The target is a carboxymuconolactone decarboxylase family protein from bacteria.

Target sequence: MKESKVPIKHYQELSKRFPEVLSAVENLGSAIRQAGPIPEKTAELIQLAGAAAAQLEGSVHSHTRRAVKAGATREEIYQTLLLLISTIGFPQVSAAIMWSQDILNREKKKK

Starting binder: NDKPSLIELAADFLSTSLRLDMALEAGDKSPEALARMRGWFRAIQEIRGKVRRRIKQTKGKEQEGFKILLAWVNSGLADFRAQLKAAENS

This is the structural model for those sequences.
């Protein structure tokens, strides 16, 4: 709907002003995912859980999308989020599930 | 192959319940908003039917999980029914 402002203003401003720093941060994240023993799918699910705990709608969208691309099933994404109920509470988990469905329901139609 | 897992049904219940709760909190009583609320309420009723069916198909700890979810769904439907009636009448 609206073009307008992105939810995370400081991140967006930094990415516009310092594209080389943003690239370096993204490259570091990729290097960490590839260097360690945690498979890419599991790494994206961990990051999805972190985004949910931080209640960052955009990050939940991004890591849901990345998790699907890495082979995560709908059930794996839901289980990841439901596991958080005892940690961050069910209202916060319900929101994260709702946000993940913004991605999962669109991916279902594309197939 | 209509055998949804506990994980899927729980996720659908929580997310649909939040959508309905947010709509009730918003207080929009337009015909379109009320129709959406009724739609989400019906979706929760459908989840209840699926959970009841899964209880009949499972045993042990898996069945116990569905029974716990059913209790949540029943409590949620009772609360939402009262709130939806209030929204329609106020």
């Amino acid at each position: 709907m609206k073009e307008s402002k992105v939810p995370i203003k400081h991140y967006q401003e930094l990415s516009k002003r310092f594209p080389e720093v943003l690239s370096a941060v993204e490259n570091l994240g990729s290097a960490i995912r590839q260097a360690g023993p945690i498979p890419e799918k599991t790494a994206e699910l961990i990051q999805l859980a972190g985004a949910a705990a931080a209640q960052l709608e955009g990050s939940v969208h991004s890591h849901t999308r990345r998790a699907v691309k890495a082979g995560a099933t709908r059930e794996e994404i839901y289980q990841t989020l439901l596991l958080l109920i005892s940690t961050i509470g069910f209202p916060q988990v319900s929101a994260a599930i709702m946000w993940s469905q913004d991605i999962l329901n669109r991916e279902k139609k594309k197939k | 192959n209509d055998k949804p897992s506990l994980i899927e049904l729980a996720a659908d219940f929580l997310s649909t319940s939040l959508r309905l709760d947010m709509a009730l909190e918003a207080g929009d009583k337009s015909p379109e908003a009320l129709a959406r609320m009724r739609g989400w309420f019906r979706a929760i009723q459908e989840i209840r039917g699926k959970v009841r069916r899964r209880i009949k198909q499972t045993k042990g700890k898996e069945q116990e999980g569905f029974k716990i979810l059913l209790a949540w769904v029943n409590s949620g439907l009772a609360d939402f029914r009262a709130q939806l009636k209030a929204a329609e009448n106020s």

All structures and binding outcomes here come from computation, not from experiments.

## Design 1: I7S, R19V

Editing the binder with I7S and R19V is predicted to impair binding severely compared with the starting sequence, our first reference. Binder I7 lies against target E75, Y78, Q79 and L82, while binder R19 rests on target M98. The variant has no reliable placement. Both edits shorten side chains on helix 1 and probably remove packing, but their effects cannot be separated.

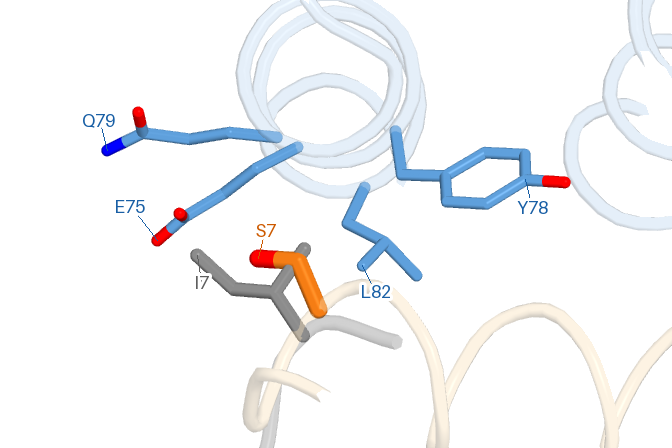
Binder edit I7S beside target E75, Y78, Q79 and L82, with the old side chain gray, the new one orange and target residues blue. Throughout, dashed lines are the polar contacts of just the one model drawn; some don't hold up in repeat predictions, and the text doesn't count them.

## Design 2: A11V

A11V alone is computed to be strongly unfavorable. Binder A11, on helix 1, sits against target Y78 and I97, and with valine no convincing complex forms. Valine branches right beside the backbone, so it may crowd this close approach. It also suits a helix less well than alanine.

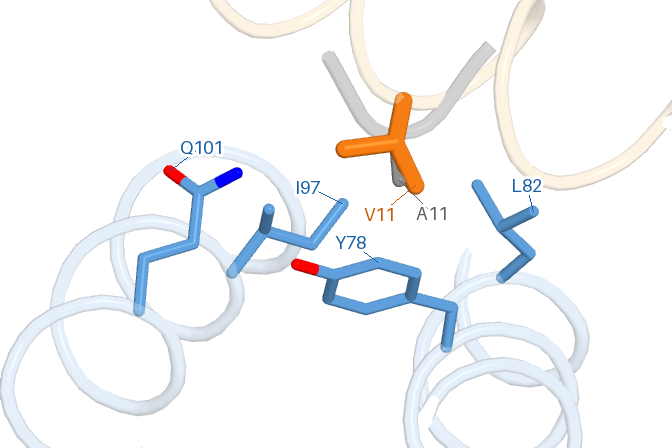
Binder edit A11V with target Y78, L82, I97 and Q101.

## Design 3: E8Q, L14F, S15F

Together, E8Q, L14F and S15F are predicted to be very damaging. In the reference, binder E8 only grazes target Y78, binder L14 meets target S94 and I97, and binder S15 touches target I97 and M98 while hydrogen bonding to Q101. Phenylalanine cannot make that side-chain bond, and two new rings may not fit, though the variant's placement is too uncertain to tell.

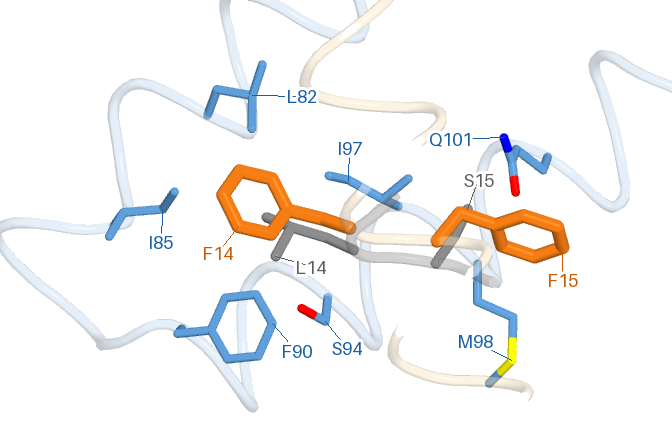
Binder edits L14F and S15F near target F90, S94, I97, M98 and Q101.

## Design 4: K59G, K85E

The pair K59G and K85E is predicted to be harmless, with no real gain, so the reference stays. Binder positions 59, in a loop, and 85, on helix 3, make no lasting target contact before or after, which probably explains their tolerance.

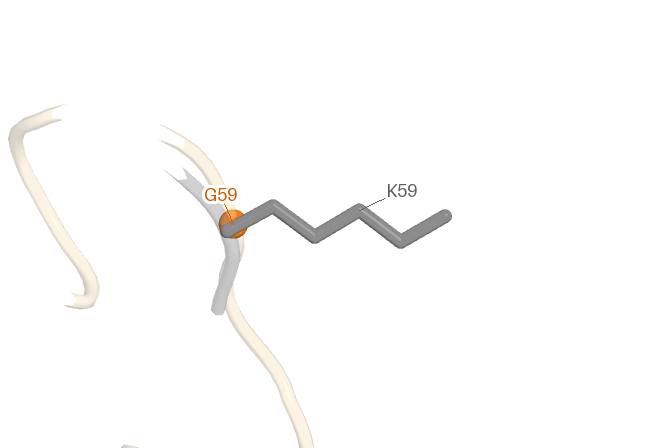
Binder edit K59G, with no target residue close enough to draw.

## Design 5: N1D, I7L, A10F

Combining N1D, I7L and A10F is predicted to improve binding, and this becomes the reference. Binder residue 1 has no steady target contact either way. Binder L7 keeps target Q79 and L82 but gives up E75 and Y78, while binder F10 offers target L82 a larger nonpolar surface than alanine does. Elsewhere, binder L14 gains target F90, and binder E8 settles against target Y78, close to the like-charged E75. The added ring is a plausible source of the gain, but this design does not isolate it.

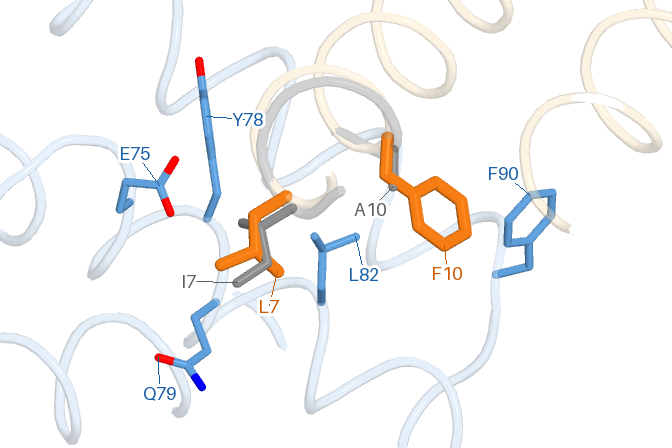
Binder edits I7L and A10F with target E75, Y78, Q79, L82 and F90.

## Design 6: L7K, D12M, W72M

L7K, D12M and W72M are computed to be highly unfavorable as a set. In the reference, binder L7 contacts target Q79 and L82, binder D12 hydrogen bonds to target Q101, and binder W72 reaches from helix 3 to target F90. No dependable complex remains. Burying a charge at position 7 could be costly, although the other edits may contribute.

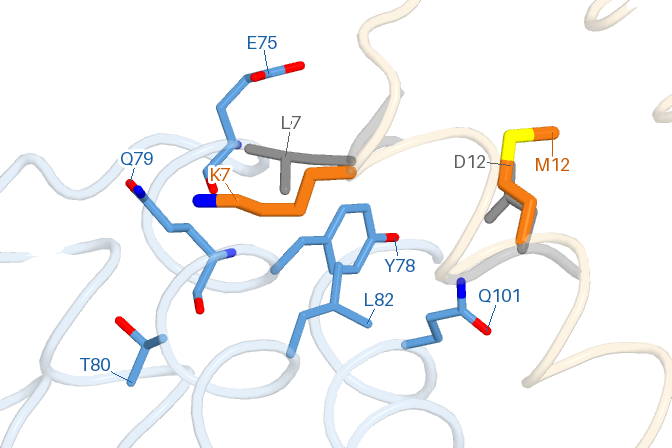
Binder edits L7K and D12M, overlaid on the reference pose, near target Y78, Q79, L82 and Q101.

## Design 7: L14W, R19Y

Pairing L14W with R19Y is predicted to impair binding greatly. Binder L14 fits among target F90, S94 and I97, and binder R19 lies on target M98. The new contacts cannot be read reliably. Tryptophan may be too bulky for the leucine's space, but this design cannot apportion the loss.

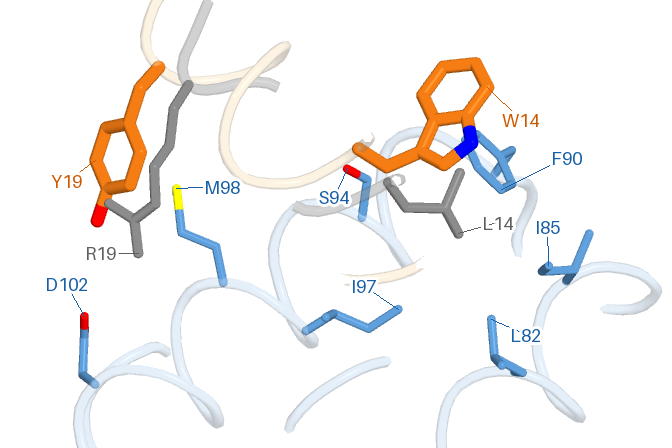
Binder edits L14W and R19Y near target F90, S94, I97 and M98.

## Design 8: S5Y, L14Y, L18I

The set S5Y, L14Y and L18I is predicted to be very harmful. It replaces the binder loop serine that hydrogen bonds to target E75, puts another ring at position 14, and reshapes binder L18, which covers target S94, A95 and M98. Any of these could explain why no clear binding mode emerges.

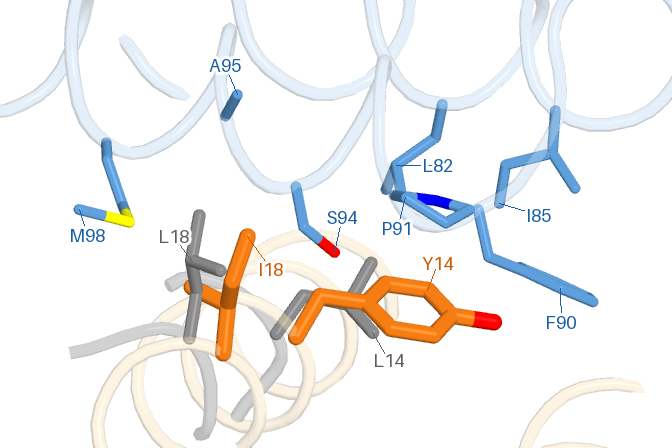
Binder edits L14Y and L18I near target F90, S94, A95 and M98.

## Design 9: L7K, W72L

L7K with W72L is predicted to be severely damaging. The binder loses its defined placement, in which its L7 meets target Q79 and L82 and its W72 meets target F90. Lysine is shared with design 6, suggesting that charge suits position 7 poorly, but both designs also change position 72.

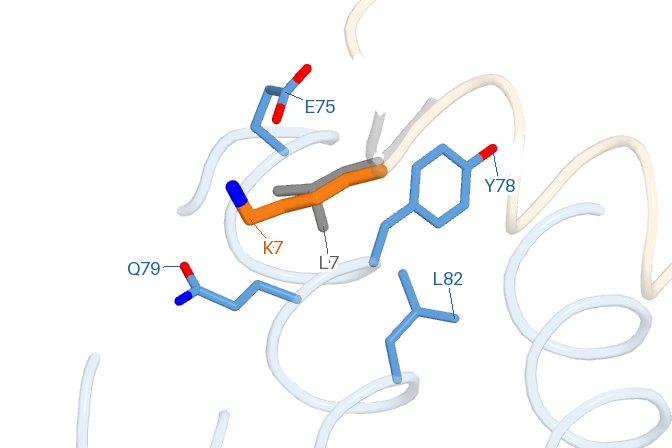
Binder edit L7K with target E75, Y78, Q79 and L82.

## Design 10: L7I

Restoring isoleucine with L7I is predicted to be tolerated, leaving binding about level and the reference unchanged. Binder I7 regains target E75 and Y78, and binder R19 adds a hydrogen bond to target Q101, while binder E8 loses its packing against target Y78. Either aliphatic residue seems to serve, which points to A10F or N1D for the gain in design 5.

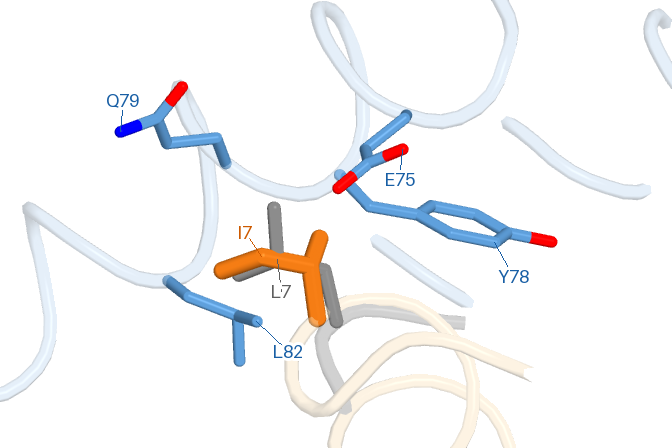
Binder edit L7I with target E75, Y78, Q79 and L82.

## Design 11: A11Y, D12H, L18S

A11Y, D12H and L18S together are computed to be unfavorable. Binder Y11 keeps target Y78 and I97, adds Q101, and hydrogen bonds to target S100 and the backbone of I97 and Q101. Binder H12 preserves the bond to target Q101, and binder R19 gains one. However, binder S18 holds only target S94, losing A95 and M98, and binder S15 also loses target M98. The lost nonpolar packing may outweigh the new hydrogen bonds. Since tyrosine finds room at position 11, valine's problem there looks more like shape than size.

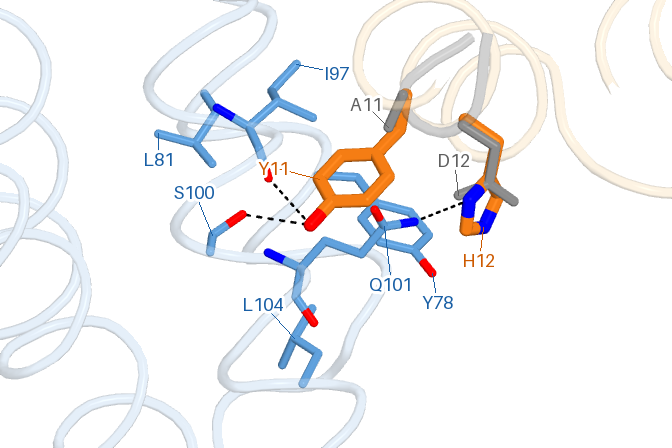
Binder edits A11Y and D12H near target Y78, I97, S100 and Q101.

## Design 12: L14H

On its own, L14H is predicted to impair binding sharply. Binder L14 nestles against target F90, S94 and I97, whereas the histidine variant cannot be placed with confidence. A flat, polar ring probably suits this largely nonpolar patch poorly. This sensitivity also makes position 14 a suspect in designs 3, 7 and 8.

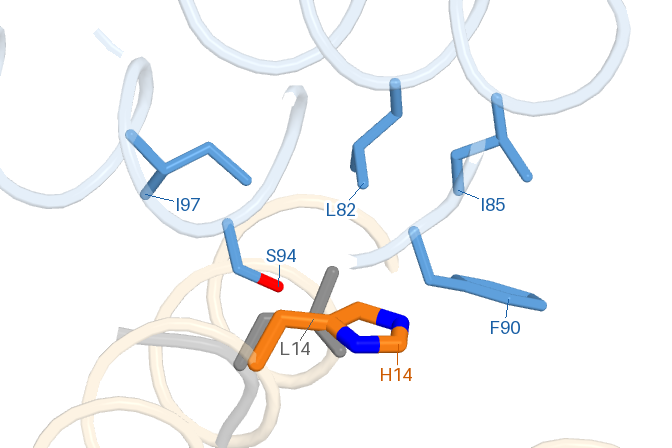
Binder edit L14H with target L82, I85, F90, S94 and I97.

## Design 13: R19Y

The single edit R19Y is predicted to be harmful. Both arginine and tyrosine lie against target M98, so the contacts do not explain the loss. It is milder than in design 7, implying that L14W adds damage of its own there.

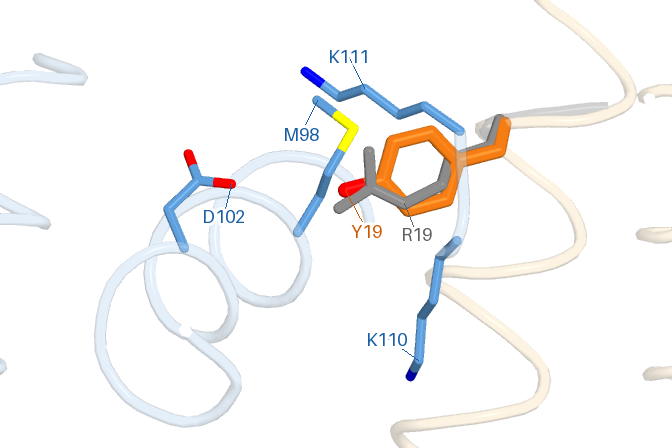
Binder edit R19Y with target M98, D102, K110 and K111.

## Design 14: L7I, E8I

Making L7I alongside E8I is predicted to be advantageous, and both carry forward into the new reference. Binder I7 again spans target E75, Y78, Q79 and L82. Binder I8 lies against target R74, E75 and Y78, replacing a glutamate that sits near the negative charge of target E75. The hydrogen bond from binder D12 to target Q101 disappears, and binder R19 forms one instead. Because L7I alone is neutral, E8I likely supplies the gain by relieving repulsion and adding packing.

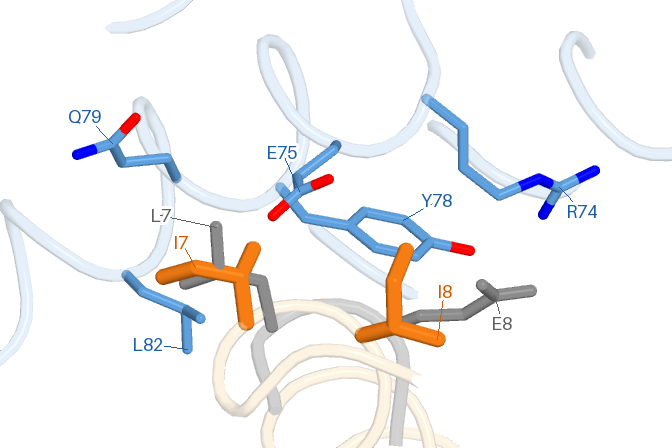
Binder edits L7I and E8I with target R74, E75, Y78, Q79 and L82.

## Design 15: W72M

W72M by itself is computed to be favorable and joins the reference. Old and new side chains both touch target F90, so the contacts leave the gain unexplained, though flexible methionine may fit the ring more easily. The loss in design 6 now looks more attributable to L7K or D12M, allowing for the different background.

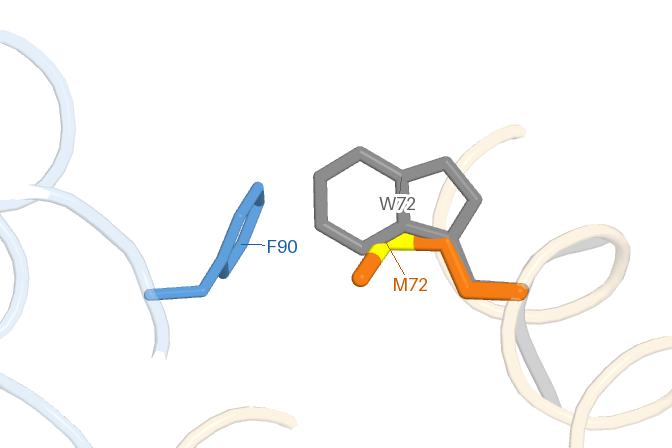
Binder edit W72M beside target F90.

## Design 16: L14V, L18F, R19I

The combination of L14V, L18F and R19I is predicted to be highly damaging. In the reference, these binder positions together cover target F90, S94, A95, I97 and M98 and hydrogen bond to Q101. The variant yields no trustworthy complex. Valine may fall short, phenylalanine may crowd its neighbors, and isoleucine cannot replace arginine's hydrogen bond, but their shares are unknown.

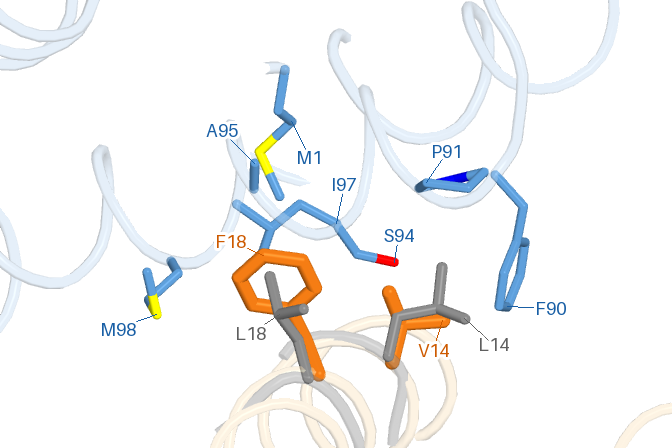
Binder edits L14V and L18F near target F90, S94, A95, I97 and M98.

## Design 17: A11V, M72V

A11V plus M72V is predicted to impair binding heavily. The reference sets binder A11 against target Y78 and I97 and binder M72 against target F90, while the variant's position is unresolved. Given design 2, A11V could account for this alone, so the effect of M72V remains open.

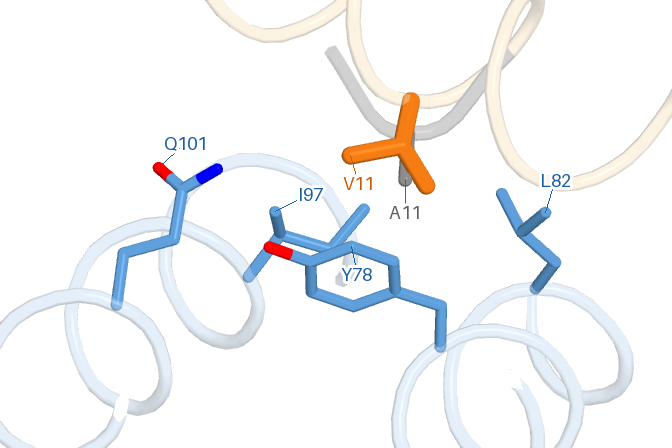
Binder edit A11V with target Y78, L82, I97 and Q101.

## The overall best and what the target favors

Design 15 is the best overall. It differs from the start by N1D, E8I, A10F and W72M, which together are predicted to improve binding greatly.

Final binder: DDKPSLIILFADFLSTSLRLDMALEAGDKSPEALARMRGWFRAIQEIRGKVRRRIKQTKGKEQEGFKILLAMVNSGLADFRAQLKAAENS

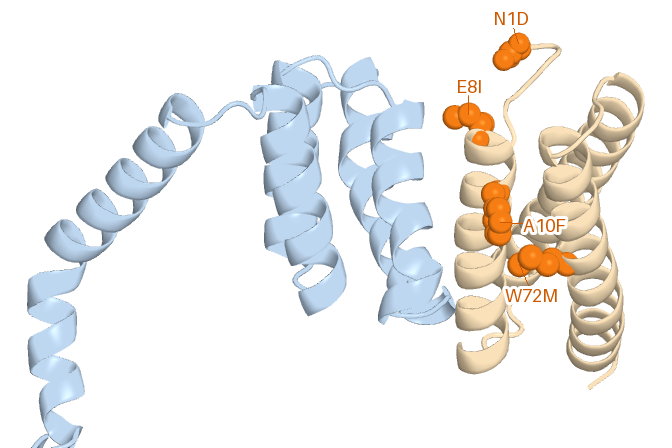
The final complex, with the target pale blue, the binder pale orange and side chains that differ from the start as orange spheres.

The predictions favor a mostly nonpolar face on binder helix 1, laid across the target helices bearing Y78, L82, F90, I97 and M98. On the binder, that means isoleucine or leucine at 7, isoleucine rather than glutamate at 8, alanine at 11, and leucine at 14 and 18. Binder F10 covers target L82 and F90 in the final model, although neither it nor L18 is tested alone. Binder M22 adds contact with target M98, and from helix 3, binder M72 is preferred over tryptophan against target F90.

Around this core, the best model keeps hydrogen bonds from binder S5 to target E75 and from binder S15 and R19 to target Q101.

The clearest things to avoid on the binder are valine at 11, histidine at 14 and tyrosine at 19. With less certainty, because the edits come in groups, the predictions also disfavor serine or lysine at 7, other replacements for either leucine at 14 or 18, and giving up packing on target M98 in exchange for extra hydrogen bonds.